# Nanobody designs against a CopG domain protein

The target is a ribbon-helix-helix CopG domain-containing protein from Paracoccaceae.

Target sequence: MEQHRLVTLRLPVSLIARIEARAHGDQIAPAEVIRRALIATLAEGETALAPNLMAARAVQEALAGAAGWLDLQHRLRQEGVVLRLRADRLALNSWPADRFILWLDDLGETLADLTLRFRAPFPGAIPRRRAQPPPEGAVARDIA

Starting nanobody, numbered sequentially like the target: EVQLVESGGGLVQAGGSLRLSCVASGIFSSLDLMAWYRQPPGNERDWVATIFGERIKYADSVKGRFTVSRDNAKNTLYLQMNSLEPEDTATYYCWDIALGIWGQGTLVTVSS

This is the structural model for those sequences.
């Protein structure tokens, strides 16, 4: 269910006149002209400027339904992403290009919590005493 | 461009409270996927909390004491910090994970 909020903007009078002319020509309300322009621009910008949002949404949706690690990976790959274990952290990479997108623990989803939830180690995990902990915070600033 | 500006930091006695604000400028910020991090003096940044849509997750060290909220009308993310301890002393940063943008940080000092 989508929630709505009232937003108030001050616009140049010349822009308002153009919005009203378009609304008249298209036989729609002036507010609909604005909404359609914003939706089109933000959808295009969201896709181009926020690839992490789409990937994070894929994780959230996949985790809501996943019954185990293999099920989770299957759901993620259908959305163009995949989990990789790196130094006791879960990286979310693009699939099939396998490029780093974000760390899952930045979303609040840790390897430890998911291992407990699924009652199994991440498939192919190497024993802990061979693993090296990642530098804390090292990746958080690499995407700009 | 979108910028994030944190405010609300300062000096507070142990047991006290502070409310941090993170104001996003720009029409592209939705505050839909945001995080709070903190960097104690001389240490690495630690995760504090992440808000994603209606879901909020907290680090174990702050659960029950810190609360994240969002006011989309003001384009502002909040961190309410209660029962503050000296170990909470840090520079606090907000991060728009969706856009990959960090704020400049606001210093919180908790004295004993």
């Amino acid at each position: 269910m989508e929630q709505h909020r009232l937003v108030t903007l001050r616009l140049p009078v010349s822009l308002i006149a153009r919005i009203e002319a378009r609304a008249h020509g298209d036989q729609i309300a002036p507010a609909e002209v604005i909404r359609r322009a914003l939706i089109a621009t933000l959808a295009e910008g969201e896709t181009a400027l926020a690839p992490n949002l789409m990937a994070a949404r894929a994780v959230q949706e996949a985790l809501a339904g996943a019954a185990g690690w293999l099920d989770l990976q299957h759901r993620l790959r259908q959305e163009g992403v995949v989990l990789r274990l790196r130094a006791d952290r879960l990286a979310l990479n693009s699939w099939p290009a396998d490029r780093f997108i974000l760390w899952l623990d930045d979303l609040g989803e840790t390897l430890a919590d998911l291992t407990l939830r699924f009652r199994a180690p991440f498939p192919g995990a190497i024993p802990r005493r061979r693993a090296q902990p990642p530098p804390e915070g090292a990746v958080a600033r690499d995407i700009a | 461009e979108v910028q994030l500006v944190e405010s609300g930091g300062g000096l507070v006695q142990a047991g006290g409270s502070l409310r941090l604000s993170c104001v996003a400028s720009g029409i592209f910020s939705s505050l839909d996927l945001m995080a709070w991090y903190r960097q104690p003096p001389g240490n690495e940044r630690d995760w504090v909390a992440t808000i994603f849509g209606e879901r909020i997750k907290y680090a174990d060290s702050v659960k029950g004491r810190f609360t994240v909220s969002r006011d989309n009308a003001k384009n502002t993310l909040y961190l309410q910090m209660n029962s503050l301890e000296p170990e909470d002393t840090a520079t606090y940063y907000c991060w728009d994970i969706a856009l990959g943008i960090w704020g400049q940080g606001t210093l919180v000092t908790v004295s004993s």

All structures and effects come from computational prediction, and none has been confirmed by experiment.

## Design 1

Does Phe52Lys, in CDR2, reduce the binder's affinity for the target?

Prediction: Yes, sharply. The parent's Phe52 rests against Ala56, Arg57 and Gln60 on a target helix. With lysine, no reliable binding arrangement emerges, perhaps because a positive charge replaces nonpolar packing beside the target's arginine.

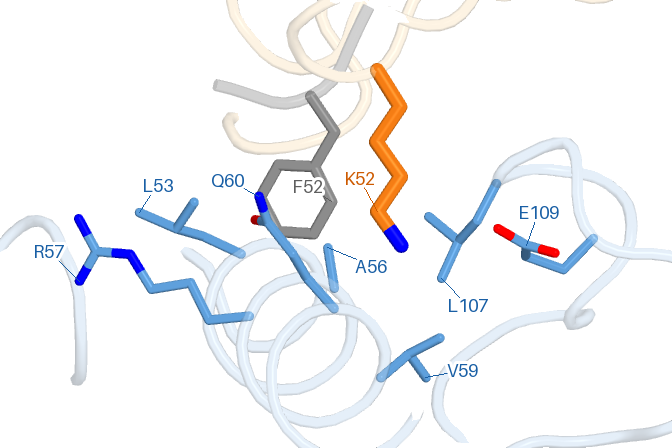
Phe52Lys near target Ala56, Arg57 and Gln60, with the old side chain gray, the new one orange and target residues blue. Only one of the repeated predictions is pictured each time, with dashes for its possible hydrogen bonds; the discussion ignores those that don't recur across predictions.

## Design 2

Do Leu33Met in CDR1 and Phe52Glu in CDR2 do anything to binding?

Prediction: Yes, they weaken it greatly. In the parent, Leu33 touches target Leu107 and Phe52 covers the helix. The variant cannot be placed with confidence. Glutamate might seem suited to target Arg57, but it gives up a hydrophobic surface, although methionine could share the blame.

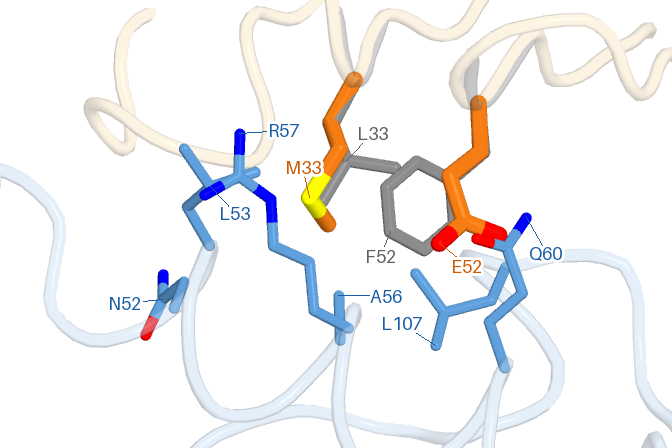
Phe52Glu and Leu33Met, overlaid on the parent's pose, near target Arg57 and Leu107.

## Design 3

Which label fits Asp32Ser and Leu33His in CDR1 with Leu99Phe and Gly100Arg in CDR3: beneficial, detrimental or neutral?

Prediction: Strongly detrimental. Serine cannot keep Asp32's salt bridge to target Arg57. The edits also replace the leucines touching target Leu107, Leu49 and Ala50, while Gly100 has no lasting contact to lose. No dependable complex results, and the cause cannot be isolated.

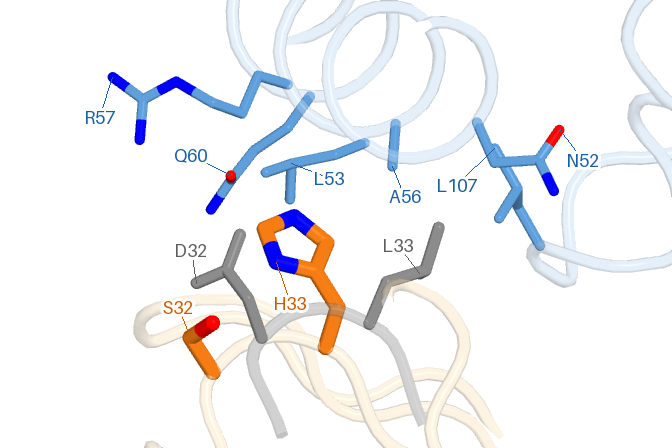
Leu33His and Asp32Ser near target Arg57 and Leu107.

## Design 4

Could you tell me whether Asp32Asn and Leu33Ile, both in CDR1, improve affinity?

Prediction: No, affinity is about steady. Uncharged Asn32 loses the salt bridge and only grazes target Leu53 and Arg57. The binder shifts, and position 33 trades target Leu107 for Leu53 and Ala56. This new packing may offset the lost charge pair. The starting design remains the parent.

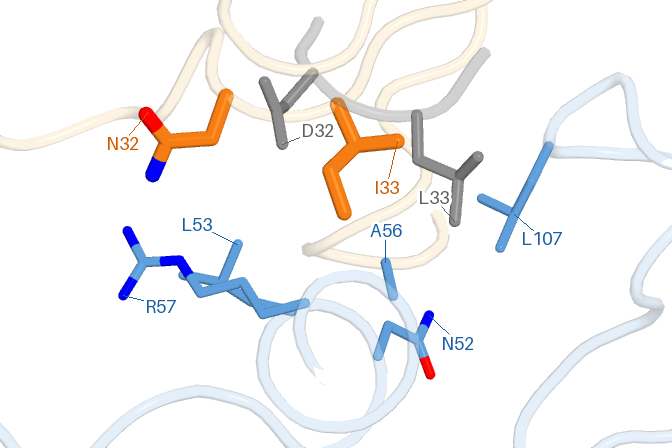
Leu33Ile and Asp32Asn near target Leu53, Ala56 and Arg57.

## Design 5

Does Asp32Glu damage binding to the target?

Prediction: It doesn't; binding improves. The longer side chain lies against target Leu53 instead of pairing with Arg57. Binder Phe52 also reaches Leu53, and Phe28 meets target Leu49, so broader nonpolar contact may explain the gain. Glu32 is carried forward.

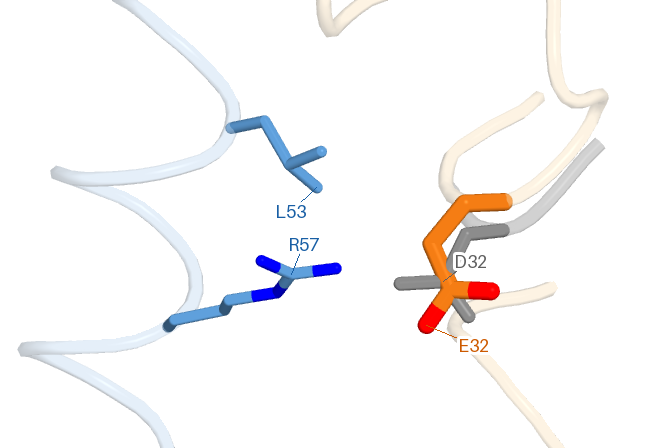
Asp32Glu near target Leu53 and Arg57.

## Design 6

Does Ile97Ser, in CDR3, reduce affinity?

Prediction: Yes, severely. Ile97 sits against target Asp106 and Leu107, and its backbone hydrogen-bonds to target Asn52. The serine variant has no trustworthy pose. Serine could still make a backbone bond, so the likelier problem is the loss of hydrophobic bulk.

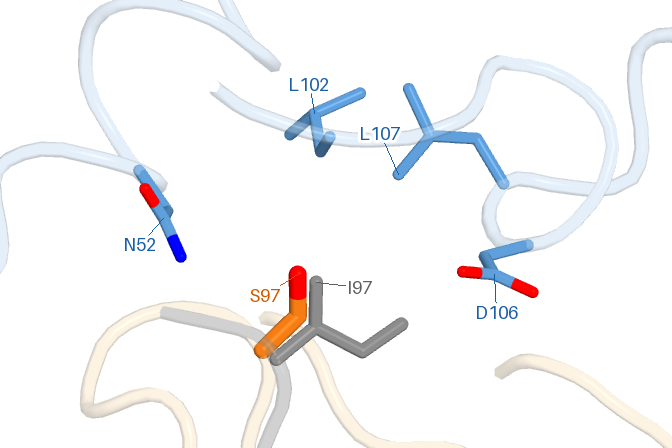
Ile97Ser, overlaid on the parent's pose, near target Asn52, Asp106 and Leu107.

## Design 7

Do Phe28Ile in CDR1 and Phe52Leu in CDR2 have any effect on binding?

Prediction: Yes, they strengthen it greatly. Position 28 lets go of target Leu49. Leu52 keeps target Ala56, Arg57 and Gln60 but leaves Leu53. Binder Glu32 gains a salt bridge to Arg57 and Leu33 reaches Ala56, while CDR3 loses some packing.

The smaller leucine may let the helix settle closer, though neither edit is tested alone. Both enter the parent.

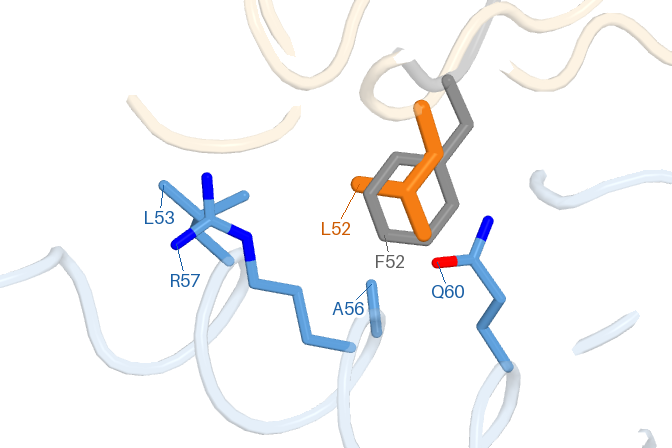
Phe52Leu near target Ala56, Arg57 and Gln60.

## Design 8

Are Leu33Ser in CDR1 and Ala98Asp in CDR3 together beneficial, detrimental or neutral?

Prediction: Highly detrimental. The parent's Leu33 lies against target Leu53 and Ala56, and Ala98 brushes target Asn52 and Leu53. The variant's placement is uncertain. Both edits bring polar groups toward Leu53, plausibly a poor match for its hydrocarbon side chain.

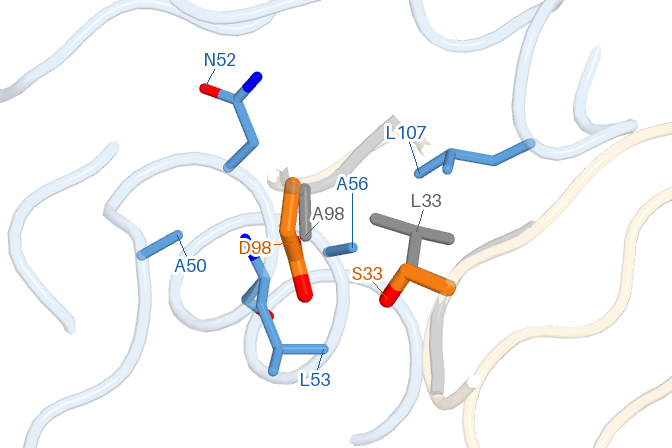
Leu33Ser and Ala98Asp, overlaid on the parent's pose, near target Asn52, Leu53 and Ala56.

## Design 9

Would you say that Glu32Leu, Thr50Gln, Trp95His and Ala98Ile, spread across all three CDRs, improve affinity?

Prediction: No, affinity drops steeply. Leucine cannot form Glu32's salt bridge. In the parent, Thr50 hydrogen-bonds to the backbone of target Asp106 and touches Leu107, Trp95 leans on Asp106, and Ala98 makes little contact. No convincing complex emerges. Disturbing both the helix and loop contacts may be too much, but no single edit can be blamed.

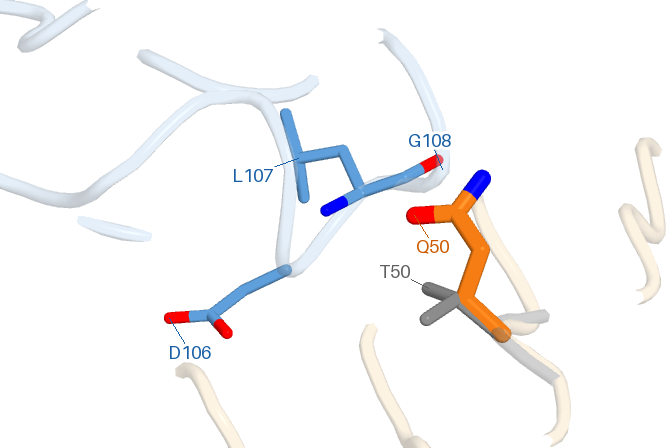
Thr50Gln, overlaid on the parent's pose, near target Asp106 and Leu107.

## Design 10

Does Leu52Lys, in CDR2, harm binding?

Prediction: It does; binding suffers badly. Leucine's fit against target Ala56, Arg57 and Gln60 gives way to an unreliable pose. Lysine has now had this effect in two parents, which suggests that the helix face disfavors a positive charge here.

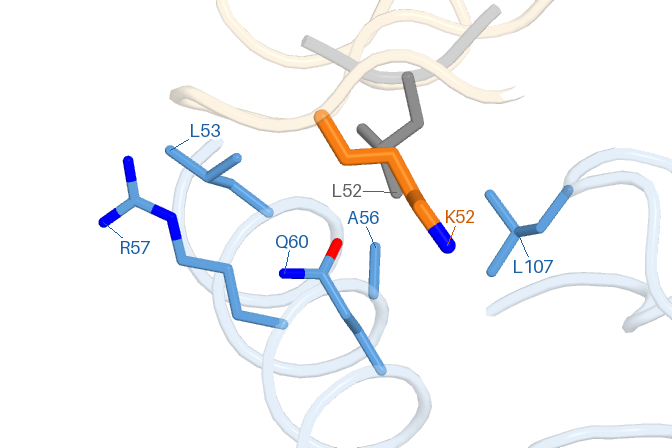
Leu52Lys near target Ala56, Arg57 and Gln60.

## Design 11

Do Ser29Ala and Ser30Asn in CDR1, with Ala98Ile and Gly100Lys in CDR3, reduce affinity?

Prediction: No, they raise it. Position 29 still has no regular partner, and Asn30 only skims target Leu49. Ile98 presses on target Asn52 and Leu53, which alanine scarcely reached. Unlike glycine, Lys100 engages a target strand, lying against Phe100 and hydrogen-bonding to the backbone of Ile101.

Elsewhere, binder Lys57 and Trp95 gain hydrogen bonds to target Gly108 and Asp106, respectively. Ile97 gains target Leu102 but loses its bond to Asn52, and Leu33 leaves Leu53 and Ala56. The wider CDR3 footprint is a plausible explanation, though the edits are not separated. All four are carried forward.

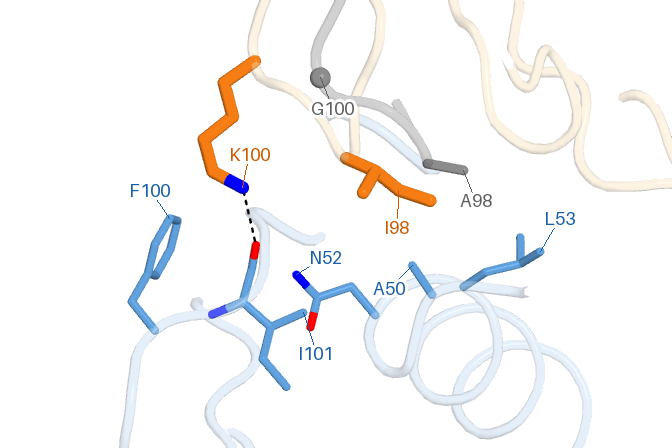
Ala98Ile and Gly100Lys near target Asn52, Leu53, Phe100 and Ile101.

## Design 12

Does Leu52Tyr, in CDR2, do anything to binding?

Prediction: Yes, it weakens it. Tyrosine keeps target Arg57 and Gln60 but loses Ala56. Binder Glu32 loses its salt bridge, and binder Lys57 separates from target Gly108. New contacts, including a salt bridge from binder Arg55 to target Glu61, apparently fail to compensate. Phenylalanine is tolerated here in earlier parents, so the ring may simply fit less well than leucine, or the hydroxyl may interfere.

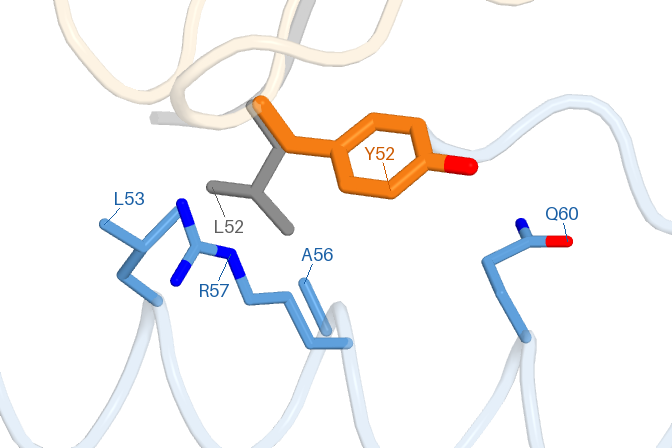
Leu52Tyr near target Ala56, Arg57 and Gln60.

## Design 13

Which word describes Gly53Phe, in CDR2: beneficial, detrimental or neutral?

Prediction: Detrimental, by a wide margin. Binder Gly53 has no consistent target contact, yet phenylalanine leaves the complex poorly defined. Contacts do not explain this. The loop may need glycine's backbone freedom or lack room for a ring.

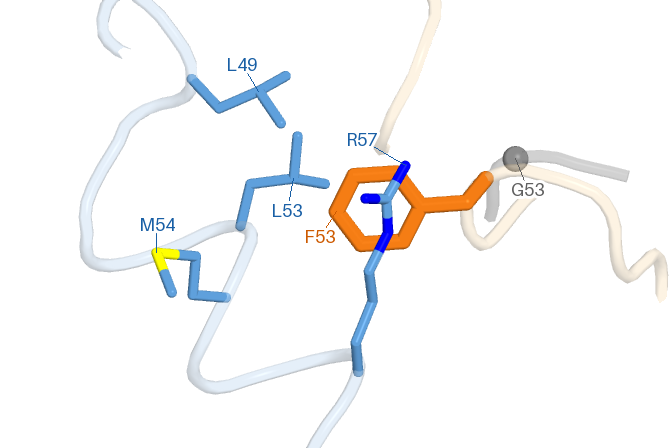
Gly53Phe, overlaid on the parent's pose, near target Leu53, Met54 and Arg57.

## Design 14

Could you say whether Glu32Lys and Ala35Val in CDR1, with Thr50Val and Lys57Tyr in CDR2, improve affinity?

Prediction: No, affinity falls sharply. Lys32 reverses the charge facing target Arg57, and Val35 adds bulk where alanine just reaches target Asp106. Val50 lacks the hydroxyl available for bonding to Asp106, and Tyr57 cannot keep lysine's salt bridge to target Glu109. No credible pose remains, and any of these changes could contribute.

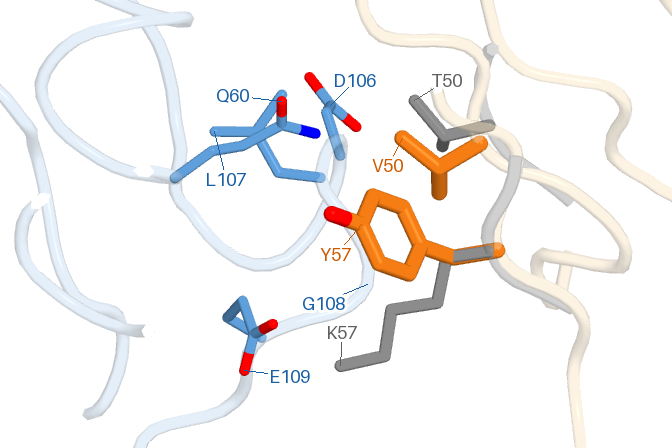
Lys57Tyr and Thr50Val, overlaid on the parent's pose, near target Asp106, Gly108 and Glu109.

## Design 15

Does Ile97Val, in CDR3, damage binding?

Prediction: It doesn't; binding is about stable. Valine touches target Leu102 and Asp106 as isoleucine does, and binder Thr50 adds packing against Asp106. Set beside the serine result, this suggests that a branched hydrophobic group matters more than its exact length. The parent keeps Ile97.

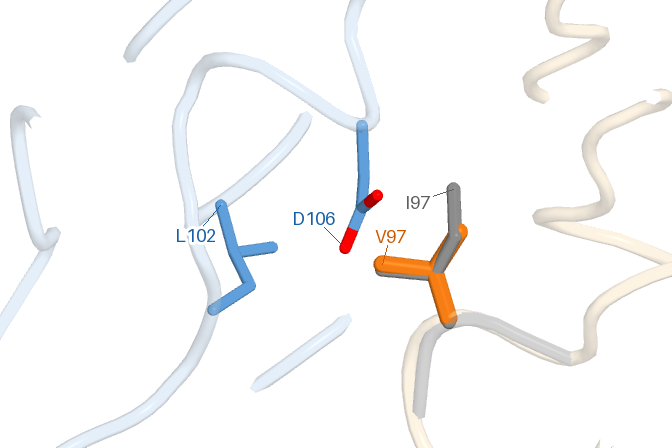
Ile97Val near target Leu102 and Asp106, with the parent overlaid on the new pose.

## Design 16

Does Leu33Arg, in CDR1, reduce affinity?

Prediction: Yes, it reduces it. The binder shifts, and position 33 moves from target Leu107 to Leu53. A long, charged side chain probably suits these nonpolar neighbors less well than leucine does.

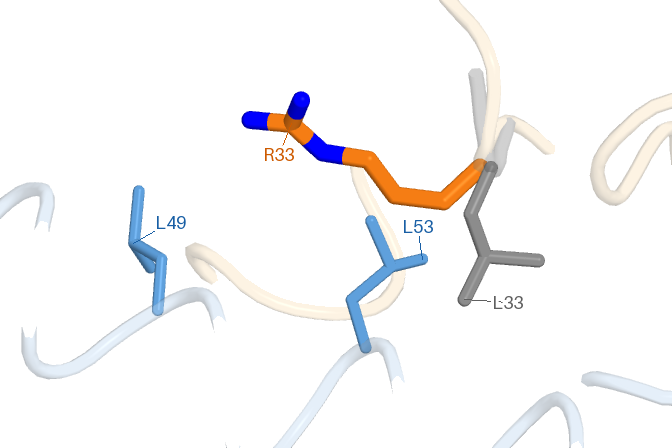
Leu33Arg near target Leu49 and Leu53, with the parent overlaid on the new pose.

## What the target wants from a binder

Design 11 is the best overall, with a confidently modelled interface and far stronger predicted binding than the start. It carries Phe28Ile, Ser29Ala, Ser30Asn, Asp32Glu, Phe52Leu, Ala98Ile and Gly100Lys.

Final sequence: EVQLVESGGGLVQAGGSLRLSCVASGIIANLELMAWYRQPPGNERDWVATILGERIKYADSVKGRFTVSRDNAKNTLYLQMNSLEPEDTATYYCWDIILKIWGQGTLVTVSS

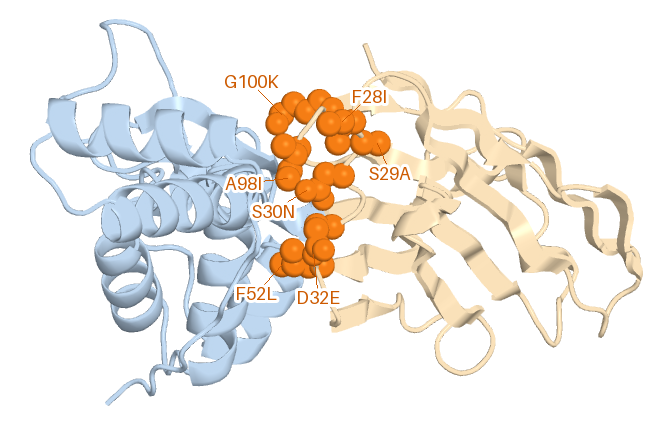
The final complex, with the target pale blue, the binder pale orange and side chains that differ from the start as orange spheres.

Along the target helix from Asn52 to Gln60, the predictions favor nonpolar packing from binder Leu52 and Ile98, with Glu32 resting on target Leu53 and pairing with Arg57.

Around target Asp106 to Glu109, they favor keeping hydrogen-bond donors at binder Tyr37, Thr50 and Trp95, and the positive charge of binder Lys57. Hydrophobic support comes from Leu33, Trp47, and isoleucine or valine at 97. Binder Lys100 extends the interface to the target strand, although its contribution, like that of Ile98, is seen only in combination.

The predictions disfavor lysine or tyrosine at binder position 52, arginine at 33, serine at 97 and phenylalanine at 53. Combinations that alter both Glu32 and the residues holding the target's Asp106 region also fare poorly.